# Reading a nanobody interface on a DUF2255 family protein, one substitution at a time

Let's start with the surface the binder covers. It is a mixed patch: the exposed edge of a strand at the very start of the chain, a second strand that ends in an acidic loop, and a helix that offers both greasy and positively charged side chains. The target is a DUF2255 family protein from Actinomycetes, and the chain shown may be only one domain of it. The binder is a nanobody.

Nothing here comes from the bench: the structures are modelled, and every effect on binding I describe is a computed forecast.

Target sequence: MEIATTAWTKDELDAFERVSEIRVAGARRDGSLRSWRIVWHAVVDGQLLVRSVNGPEAQWYVGVLRQLRGGVAWDGEERDVAFVLDDSLDDELDAAYVARYGNGAPTRRLNAEPARGTTLRVDAR

Starting nanobody: QVQLQESGGGLEQAGDSLRLSCAASGLTFDSTMLGWFRQAPGKEREFVAYIIVASGRAYYTNSVKGRFTISRDNAKNTVYLQMNSLKPEDTAVYYCARQGVGLSRSVREQTFYWGQGTQVTVSS

Predicted starting complex, target first:
């Protein structure tokens, strides 16, 4: 399966910087979306990144991994996306989470195993 | 034409080991992830293990951690899954999968390919 993707627009990246949370959903095989889940996110080098704070067994993350595509929603906007398993920006993401959300317990959990091993890059479709 | 071909499945007893192989041909993209997924009867396909190509790190679902090992041989374009201490709940069709990035038709393209699957059956 091949999926055309594109870069996030400047306006979309600016919105991701402004909003505190986004919603993500994995797609089923027929293309329908599973349930939306609120996640914490960061933009690093023009790329939208998320982790599963409850680790790789969280139902939304399991659902995403079935097809590696789905949707993202923010501020009443919604877009189809592809998810990419990519750990190349993990150090930068650690710092970005601290900058966005402070270094309390949820952030420390995001930046520790097993959550740190769940990094997904979210590409616009 | 991209093709992923699994082999090495079979019938095993609990506690036995099995090694799956997945040969890739016709690749027109750079892989970013190499992995194994499985589908048990009546269930949705789930991830088992994958390697992130950039880091070389391997990741595993909790139920196989410590028992299964994913590895690769780049010269042969082949990915392996060593399955030790097999359990009846490991019974499934096992699929290899690859995610990659290609620019062959548009500015950007994400790819996600699956093999045909190989059956692994583990009796108690």
């Amino acid at each position: 399966m091949e999926i055309a993707t594109t870069a996030w627009t400047k306006d979309e990246l600016d919105a991701f910087e402004r909003v505190s949370e986004i919603r993500v959903a994995g797609a089923r095989r027929d293309g329908s979306l599973r349930s939306w889940r609120i996640v914490w996110h960061a933009v690093v080098d023009g790329q939208l990144l998320v982790r599963s704070v409850n680790g790789p067994e969280a139902q939304w993350y399991v659902g995403v991994l079935r097809q590696l595509r789905g949707g993202v929603a923010w501020d009443g906007e919604e877009r189809d996306v592809a998810f990419v398993l990519d750990d190349s920006l993990d150090d930068e993401l650690d710092a970005a989470y601290v900058a966005r959300y402070g270094n309390g317990a949820p952030t420390r959990r995001l930046n520790a195993e097993p959550a740190r091993g769940t990094t997904l890059r979210v590409d616009a479709r | 034409q991209v093709q992923l071909q699994e082999s090495g499945g079979g019938l095993e007893q609990a506690g036995d080991s099995l090694r799956l192989s997945c040969a890739a041909s016709g690749l027109t993209f750079d892989s970013t992830m190499l992995g194994w997924f499985r589908q048990a009867p009546g269930k949705e396909r789930e991830f088992v293990a994958y390697i992130i190509v950039a880091s070389g790190r391997a990741y595993y679902t909790n139920s196989v951690k410590g028992r299964f090992t994913i590895s690769r041989d780049n010269a042969k374009n082949t990915v392996y899954l060593q399955m030790n201490s097999l359990k009846p709940e490991d019974t499934a069709v096992y699929y290899c999968a690859r995610q990659g990035v290609g620019l062959s038709r548009s500015v950007r393209e994400q790819t996600f390919y699956w093999g045909q699957g190989t059956q692994v059956t583990v009796s108690s």

Residues are numbered sequentially along each chain, so the antibody numbers follow no standard scheme.

In the starting model, the third loop (CDR3) lies along the target's Met1 to Thr5 strand edge, where Gln110 and Phe112 form backbone hydrogen bonds. The second loop (CDR2) faces the target's Leu85, Asp87 and Glu113. The framework residues Glu44 and Phe47 meet the helix at Arg66 and Leu65. Each design below is judged against the parent sequence, meaning the best one so far.

## Tyr50 to Phe with Ser55 to Gly

Both substitutions sit in CDR2. Tyr50 hydrogen-bonds to the target's Tyr61 and rests against Leu85, while Ser55 hydrogen-bonds to Asp87. What happens if both hydroxyls go?

The pair is predicted to be damaging, by a large margin, and the parent sequence stays. The model no longer settles on a placement, so there are no new contacts to read. Losing two polar contacts is a plausible reason, but the pair doesn't say which loss matters more.

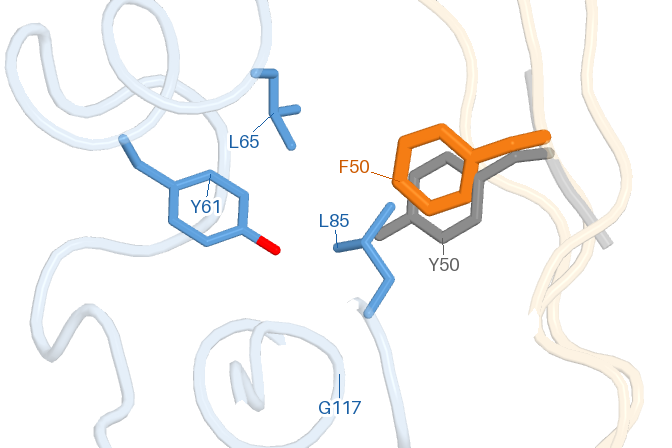
Close-up of Tyr50 to Phe, with the old side chain in gray, the new one in orange, and the target's Tyr61, Leu65, Leu85 and Gly117 in blue. In every panel, a dashed line is a polar contact in that particular model; the description keeps to bonds found in a majority of the models.

## Phe112 to Arg with Tyr113 to Arg

Now the end of CDR3. Phe112 pairs through its backbone with the target's Met1 and lies against Gln67 and Leu68. Its neighbor Tyr113 hydrogen-bonds to Glu2. Both become arginine.

This design is a far poorer predicted binder than the parent sequence, which we keep. Again the binder's position is too uncertain to list contacts. My inference is that a charged chain replaces Phe112 poorly beside Leu68. An arginine near Glu2 sounds reasonable on charge alone, so position 113 remains unjudged.

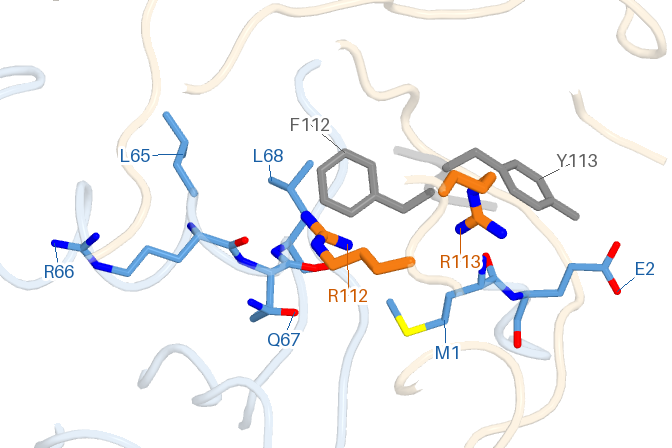
Close-up of Phe112 to Arg and Tyr113 to Arg, the variant laid onto the earlier design's pose, with the target's Met1, Glu2, Leu65, Arg66, Gln67 and Leu68.

## Ile52 to Gly with Ser55 to Asn

Back in CDR2, Ile52 touches the target's Leu85 and Asp87, and Ser55 keeps its hydrogen bond to Asp87. Here Ile52 loses its whole side chain, and Ser55 gains a larger amide.

Together they are predicted to weaken binding greatly, and the parent sequence is unchanged. The model offers no reliable interface for the pair. Glycine cannot supply isoleucine's nonpolar surface, which may be part of the cost, though the asparagine could contribute too.

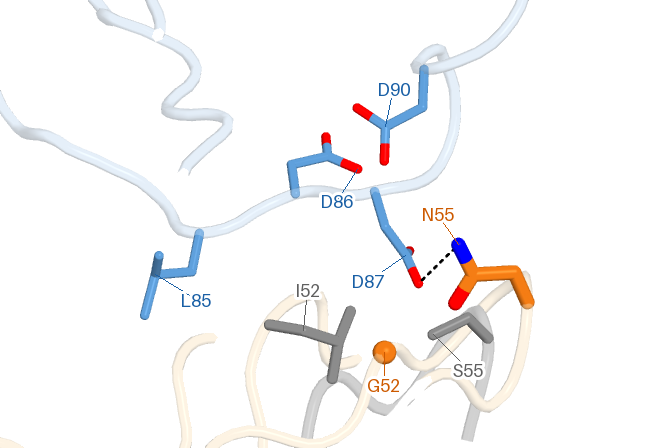
Close-up of Ile52 to Gly and Ser55 to Asn, with the target's Leu85, Asp86, Asp87 and Asp90.

## Ser55 to Thr with Arg57 to Met

Ser55 changes once more, this time to a residue that keeps the hydroxyl and adds a methyl. Arg57, also in CDR2, forms a salt bridge with the target's Glu113 but sits near the like-charged Arg116. Methionine removes the charge altogether.

Does relief from Arg116 pay for the lost salt bridge? Not by this forecast: the design is predicted to diminish binding severely, and we stay with the parent sequence. No dependable contacts emerge. The missing charge opposite Glu113 is a likely contributor, but threonine came along with it.

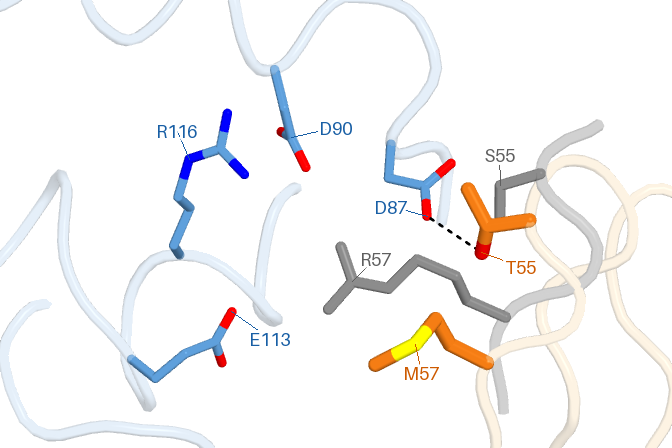
Close-up of Ser55 to Thr and Arg57 to Met, with the target's Asp87, Asp90, Glu113 and Arg116.

## Arg108 to Leu

Arg108, in CDR3, pairs backbone to backbone with the target's Thr5 and touches Thr6. Its side chain forms a salt bridge with Asp123, with Arg121 uncomfortably close. Leucine is a single, uncharged replacement.

The substitution is predicted to be strongly damaging, so Arg108 stays for now. This time the model does hold a pose: Leu108 keeps its backbone pairing with Thr5, while the salt bridge and the Thr6 contact disappear. The lost charge pair is one candidate reason, but these contacts can't establish it.

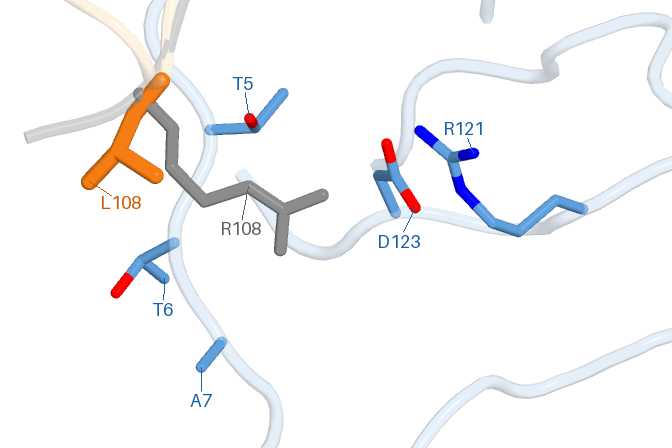
Close-up of Arg108 to Leu, with the target's Thr5, Thr6, Ala7, Arg121 and Asp123.

## Tyr50 to Asn

Tyr50 returns, this time alone. It still hydrogen-bonds to Tyr61 and leans on Leu85 of the target. Asparagine is polar but smaller, and has no ring.

It makes a much poorer predicted binder, and the parent sequence holds. The interface is not confidently placed. A short amide probably can't replace both the aromatic surface and the hydroxyl.

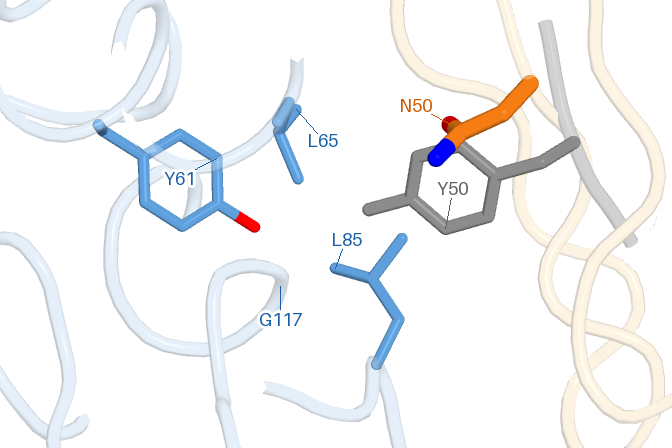
Close-up of Tyr50 to Asn, with the target's Tyr61, Leu65, Leu85 and Gly117.

## Arg105 to Ile

Arg105 sits in CDR3 but makes no lasting contact with the target. Isoleucine swaps its positive charge for a greasy branch.

Even so, the design is predicted to weaken binding, plainly though not drastically, and it is not adopted. Ile105 doesn't touch the target either, so the contacts leave this result unexplained.

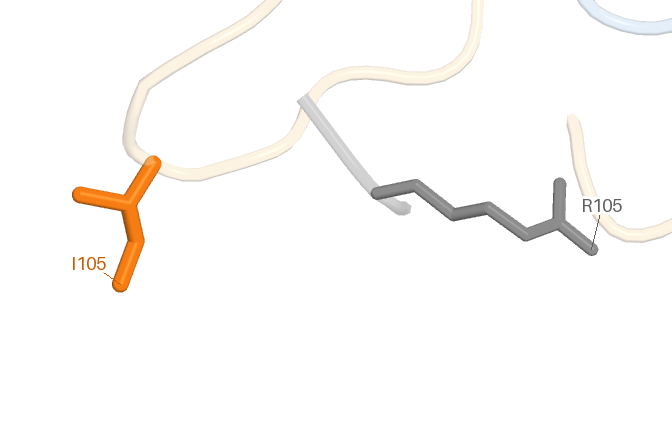
Close-up of Arg105 to Ile, the old binder laid onto the new pose, with no target residue close enough to be drawn.

## Thr111 to Lys

Thr111 is near the end of CDR3, resting against the target's Glu2. Lysine brings a longer chain and a positive charge to that acidic neighbor.

The substitution is predicted to be advantageous, a clear gain, and Lys111 joins the parent sequence. It keeps the contact with Glu2 and adds a salt bridge to it. Nearby, the binder's Glu109 now touches Ile3. Opposite charges meeting at Glu2 are the natural explanation.

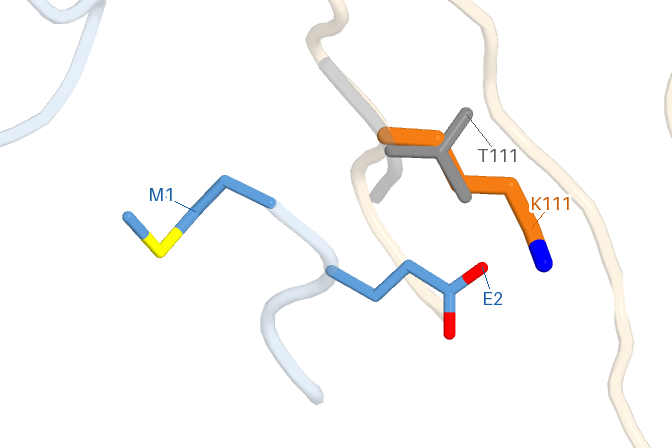
Close-up of Thr111 to Lys, with the target's Met1 and Glu2.

## Ile52 to Lys

With Lys111 in place, we go back to Ile52, which lies against the target's Leu85 and Asp87. Could a lysine do well near that aspartate?

The prediction says no: binding is expected to drop sharply, and Ile52 remains. Lys52 still touches both residues and even hydrogen-bonds to the backbone of Gly117 and Thr119. Meanwhile Tyr59 loses its hydrogen bond to Asp87, and Phe112 its contact with Gln67. Perhaps a charged chain sits poorly against Leu85, and the new polar contacts don't make up for it.

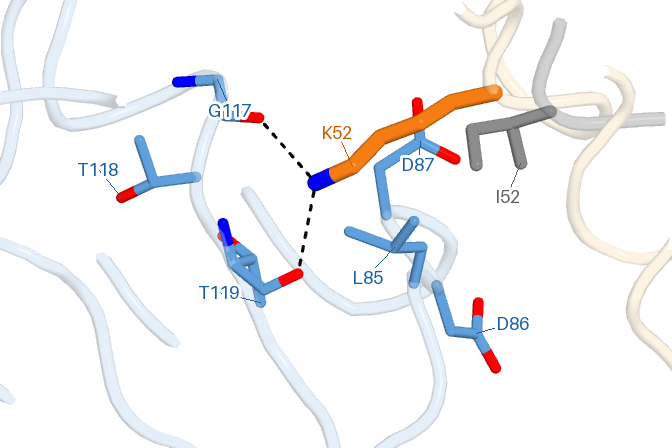
Close-up of Ile52 to Lys, with the target's Leu85, Asp86, Asp87, Gly117, Thr118 and Thr119.

## Tyr59 to Ile with Arg108 to Ala

Tyr59, in CDR2, hydrogen-bonds to the target's Asp87 and lies on Gly117. Arg108 still has its salt bridge with Asp123, its crowding by Arg121 and its backbone pairing with Thr5. Both side chains now become smaller and nonpolar.

On paper this gives up a hydrogen bond and a salt bridge, yet the pair is predicted to boost binding clearly. Both substitutions are carried forward. Ile59 touches Pro56 and Gly117, and Ala108 keeps the backbone pairing. Elsewhere, Thr32 meets Val84, Tyr50 reaches Leu65 and Ala54 meets Ser88, while Ile52 lets go of Leu85. Isoleucine beside Pro56 is a sensible nonpolar match, but the pair doesn't divide the credit.

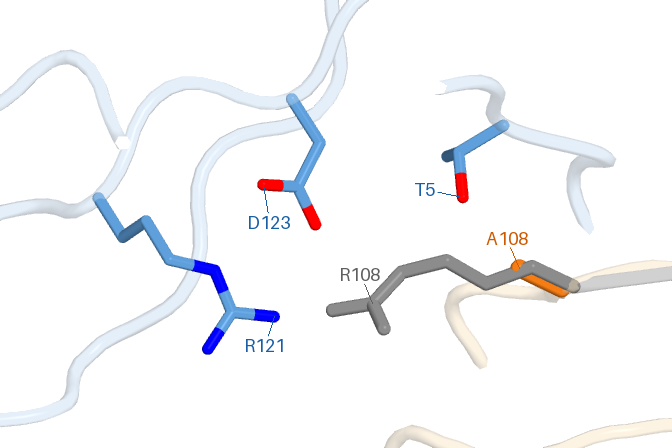
Close-up of Arg108 to Ala, with the target's Thr5, Arg121 and Asp123.

## Ile59 to Tyr with Gly102 to Tyr

One half of that change is now reversed. Ile59, resting on the target's Pro56 and Gly117, goes back to tyrosine. Gly102, in CDR3 and out of the target's reach, becomes tyrosine as well.

This design is a far poorer predicted binder, so Ile59 and Gly102 stay. Tyr59 recovers its hydrogen bond to Asp87, but the contacts from Thr32 to Val84, Tyr50 to Leu65 and Ala54 to Ser88 vanish. The regained hydrogen bond evidently isn't enough. Tyr102 still makes no target contact, and its share of the damage is unknown.

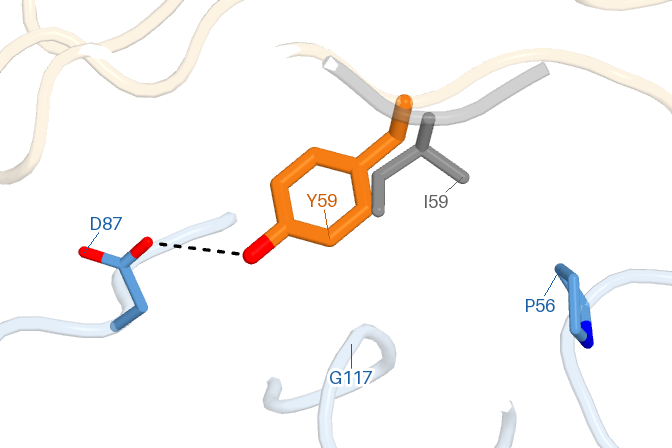
Close-up of Ile59 to Tyr, with the target's Pro56, Asp87 and Gly117.

## Tyr50 to His

Tyr50 now hydrogen-bonds to the target's Tyr61 and touches both Leu65 and Leu85. Histidine keeps a ring, but a smaller and more polar one.

It is predicted to weaken binding by a large margin, and Tyr50 stays. His50 holds on to Leu85 only, and Ile59 loses Pro56. The likely reason is that histidine's smaller ring covers less of this greasy surface and forms no hydrogen bond to Tyr61.

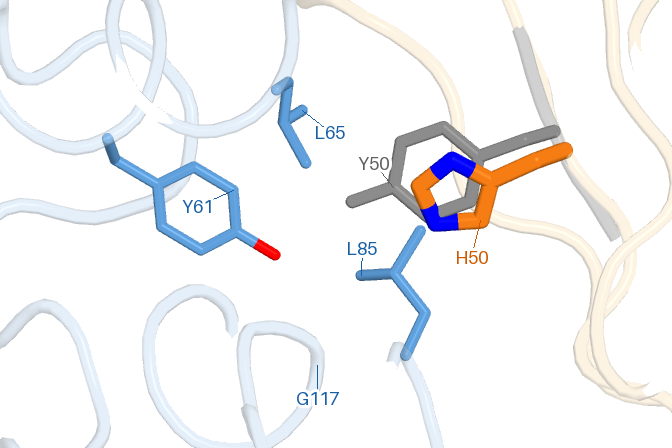
Close-up of Tyr50 to His, with the target's Tyr61, Leu65, Leu85 and Gly117.

## Ser104 to Arg

Ser104 is a CDR3 residue with no stable target contact. Arginine gives it length and a positive charge.

The substitution is predicted to be tolerated: binding comes out about level with the parent sequence, so it isn't carried forward. Arg104 does form a salt bridge with the target's Glu2. Since Lys111 already pairs with that same residue, a second positive charge may add little.

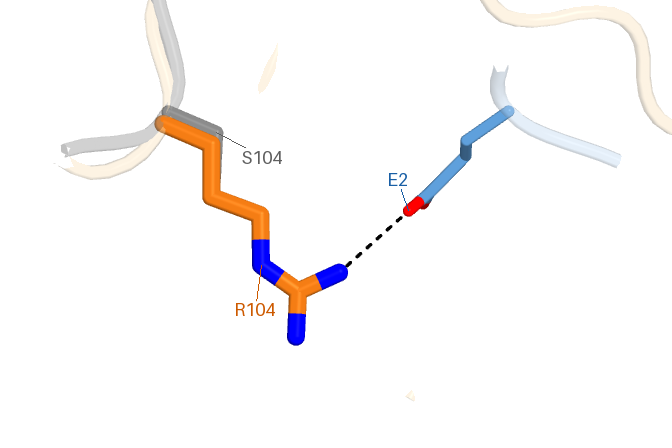
Close-up of Ser104 to Arg, with the target's Glu2.

## Ile52 to Lys with Gly102 to Tyr

Two familiar positions meet here. Ile52 now touches only Asp87 on the target, and Gly102 touches nothing there.

The combination is predicted to be badly damaging, and the parent sequence survives. Lys52 reaches Gly117 and forms a salt bridge with Asp90, yet Tyr50 loses Leu65 and Phe112 loses Gln67. As before, a new charged contact at position 52 seems not to repay what the rest of the interface gives up. Tyr102, again without a target contact, can't be judged separately.

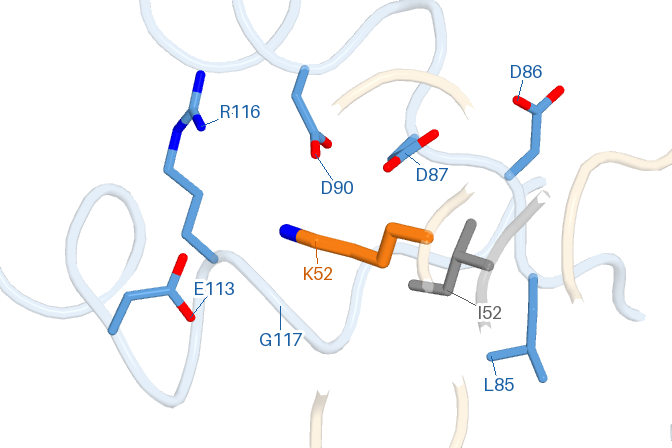
Close-up of Ile52 to Lys, with the target's Leu85, Asp86, Asp87, Asp90, Glu113, Arg116 and Gly117.

## Gln110 to Arg

Gln110 is a central CDR3 residue. Its backbone pairs with the target's Ile3, its side chain hydrogen-bonds to the backbone of Leu68 and Phe83, and it also touches Ala82. Arginine is longer and charged.

Binding is predicted to diminish greatly, and Gln110 is retained. The model finds no trustworthy arrangement for the variant. Arginine's extra length and charge may simply not suit a place that a neutral amide fills well.

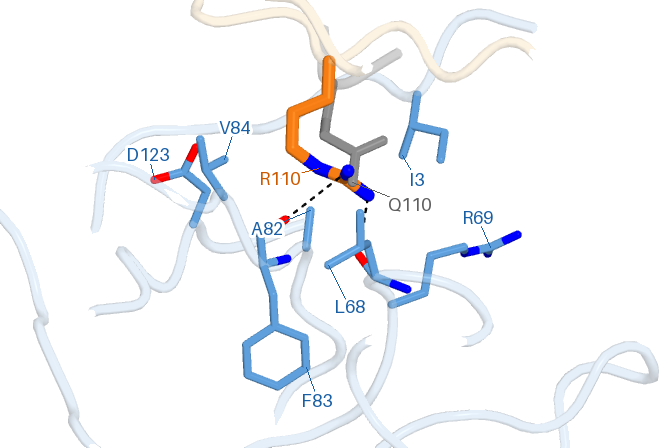
Close-up of Gln110 to Arg, with the target's Ile3, Leu68, Arg69, Ala82, Phe83, Val84 and Asp123.

## Gln99 to Tyr with Val101 to Tyr

At the start of CDR3, the side chain of Gln99 hydrogen-bonds to the backbone of the target's Phe83 and Leu85, and touches Leu68 and Val84. Val101 also rests on Val84. Two tyrosines replace them.

The result is a much poorer predicted binder, and neither tyrosine is kept. The pose is unresolved. Bulk is a reasonable suspect, since both new side chains are much larger than the old ones.

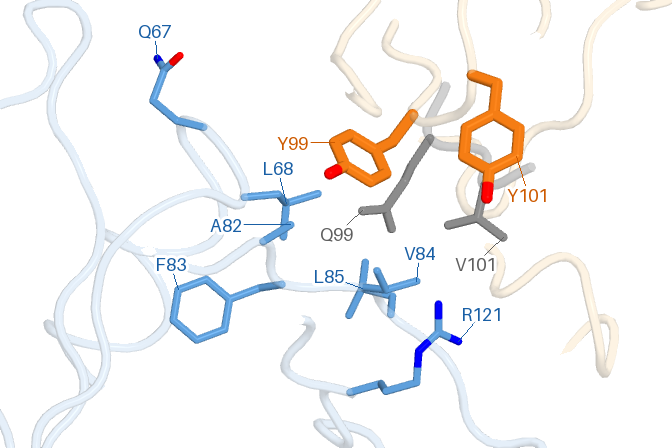
Close-up of Gln99 to Tyr and Val101 to Tyr, with the target's Gln67, Leu68, Ala82, Phe83, Val84, Leu85 and Arg121.

## Gln99 to Tyr with Val107 to Thr

Gln99 to Tyr appears again with a different partner. Val107, in CDR3, only grazes the target's Ala4, and threonine is close to it in size.

Once more the forecast is strongly damaging, and the parent sequence stands. No settled contacts can be read. Because Val107 contributes so little contact, suspicion falls on losing the Gln99 amide, though neither pair isolates it.

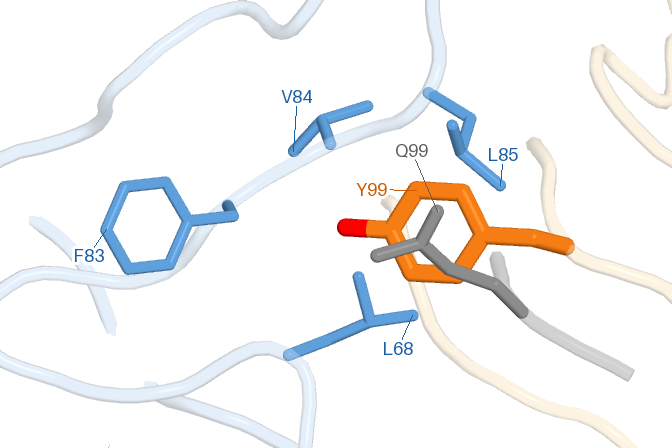
Close-up of Gln99 to Tyr, with the target's Leu68, Phe83, Val84 and Leu85.

## The best design

The best design carries Tyr59 to Ile, Arg108 to Ala and Thr111 to Lys. It is predicted to bind far better than the starting nanobody, with a confidently modelled interface.

Best design: QVQLQESGGGLEQAGDSLRLSCAASGLTFDSTMLGWFRQAPGKEREFVAYIIVASGRAIYTNSVKGRFTISRDNAKNTVYLQMNSLKPEDTAVYYCARQGVGLSRSVAEQKFYWGQGTQVTVSS

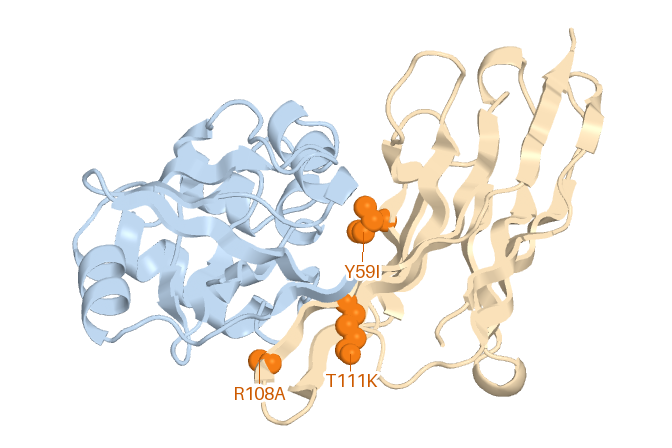
The whole final complex, with the target in pale blue, the binder in pale orange, and the side chains that differ from the start as orange spheres.

## What this target wants from a binder

The predictions favor a tyrosine at position 50, facing Tyr61, Leu65 and Leu85: phenylalanine (tested only in a pair), asparagine and histidine all fare much worse. They favor isoleucine at 52 over lysine, even when lysine finds new polar partners.

Opposite Glu2, a positive charge at 111 is favored, while a second one at 104 adds nothing clear. Along the strands, neutral glutamine is favored at 110 and probably at 99, where its amide meets the target's backbone.

Other lessons keep their doubt. Ile59 and Ala108 do well together, but their shares are unknown, and Leu108 does badly in the earlier background. Ser55, Arg57 and Phe112 look worth keeping, though they were changed only in pairs. Finally, distance from the target is no guarantee of freedom: Arg105 touches nothing there, yet replacing it with isoleucine is still predicted to cost binding.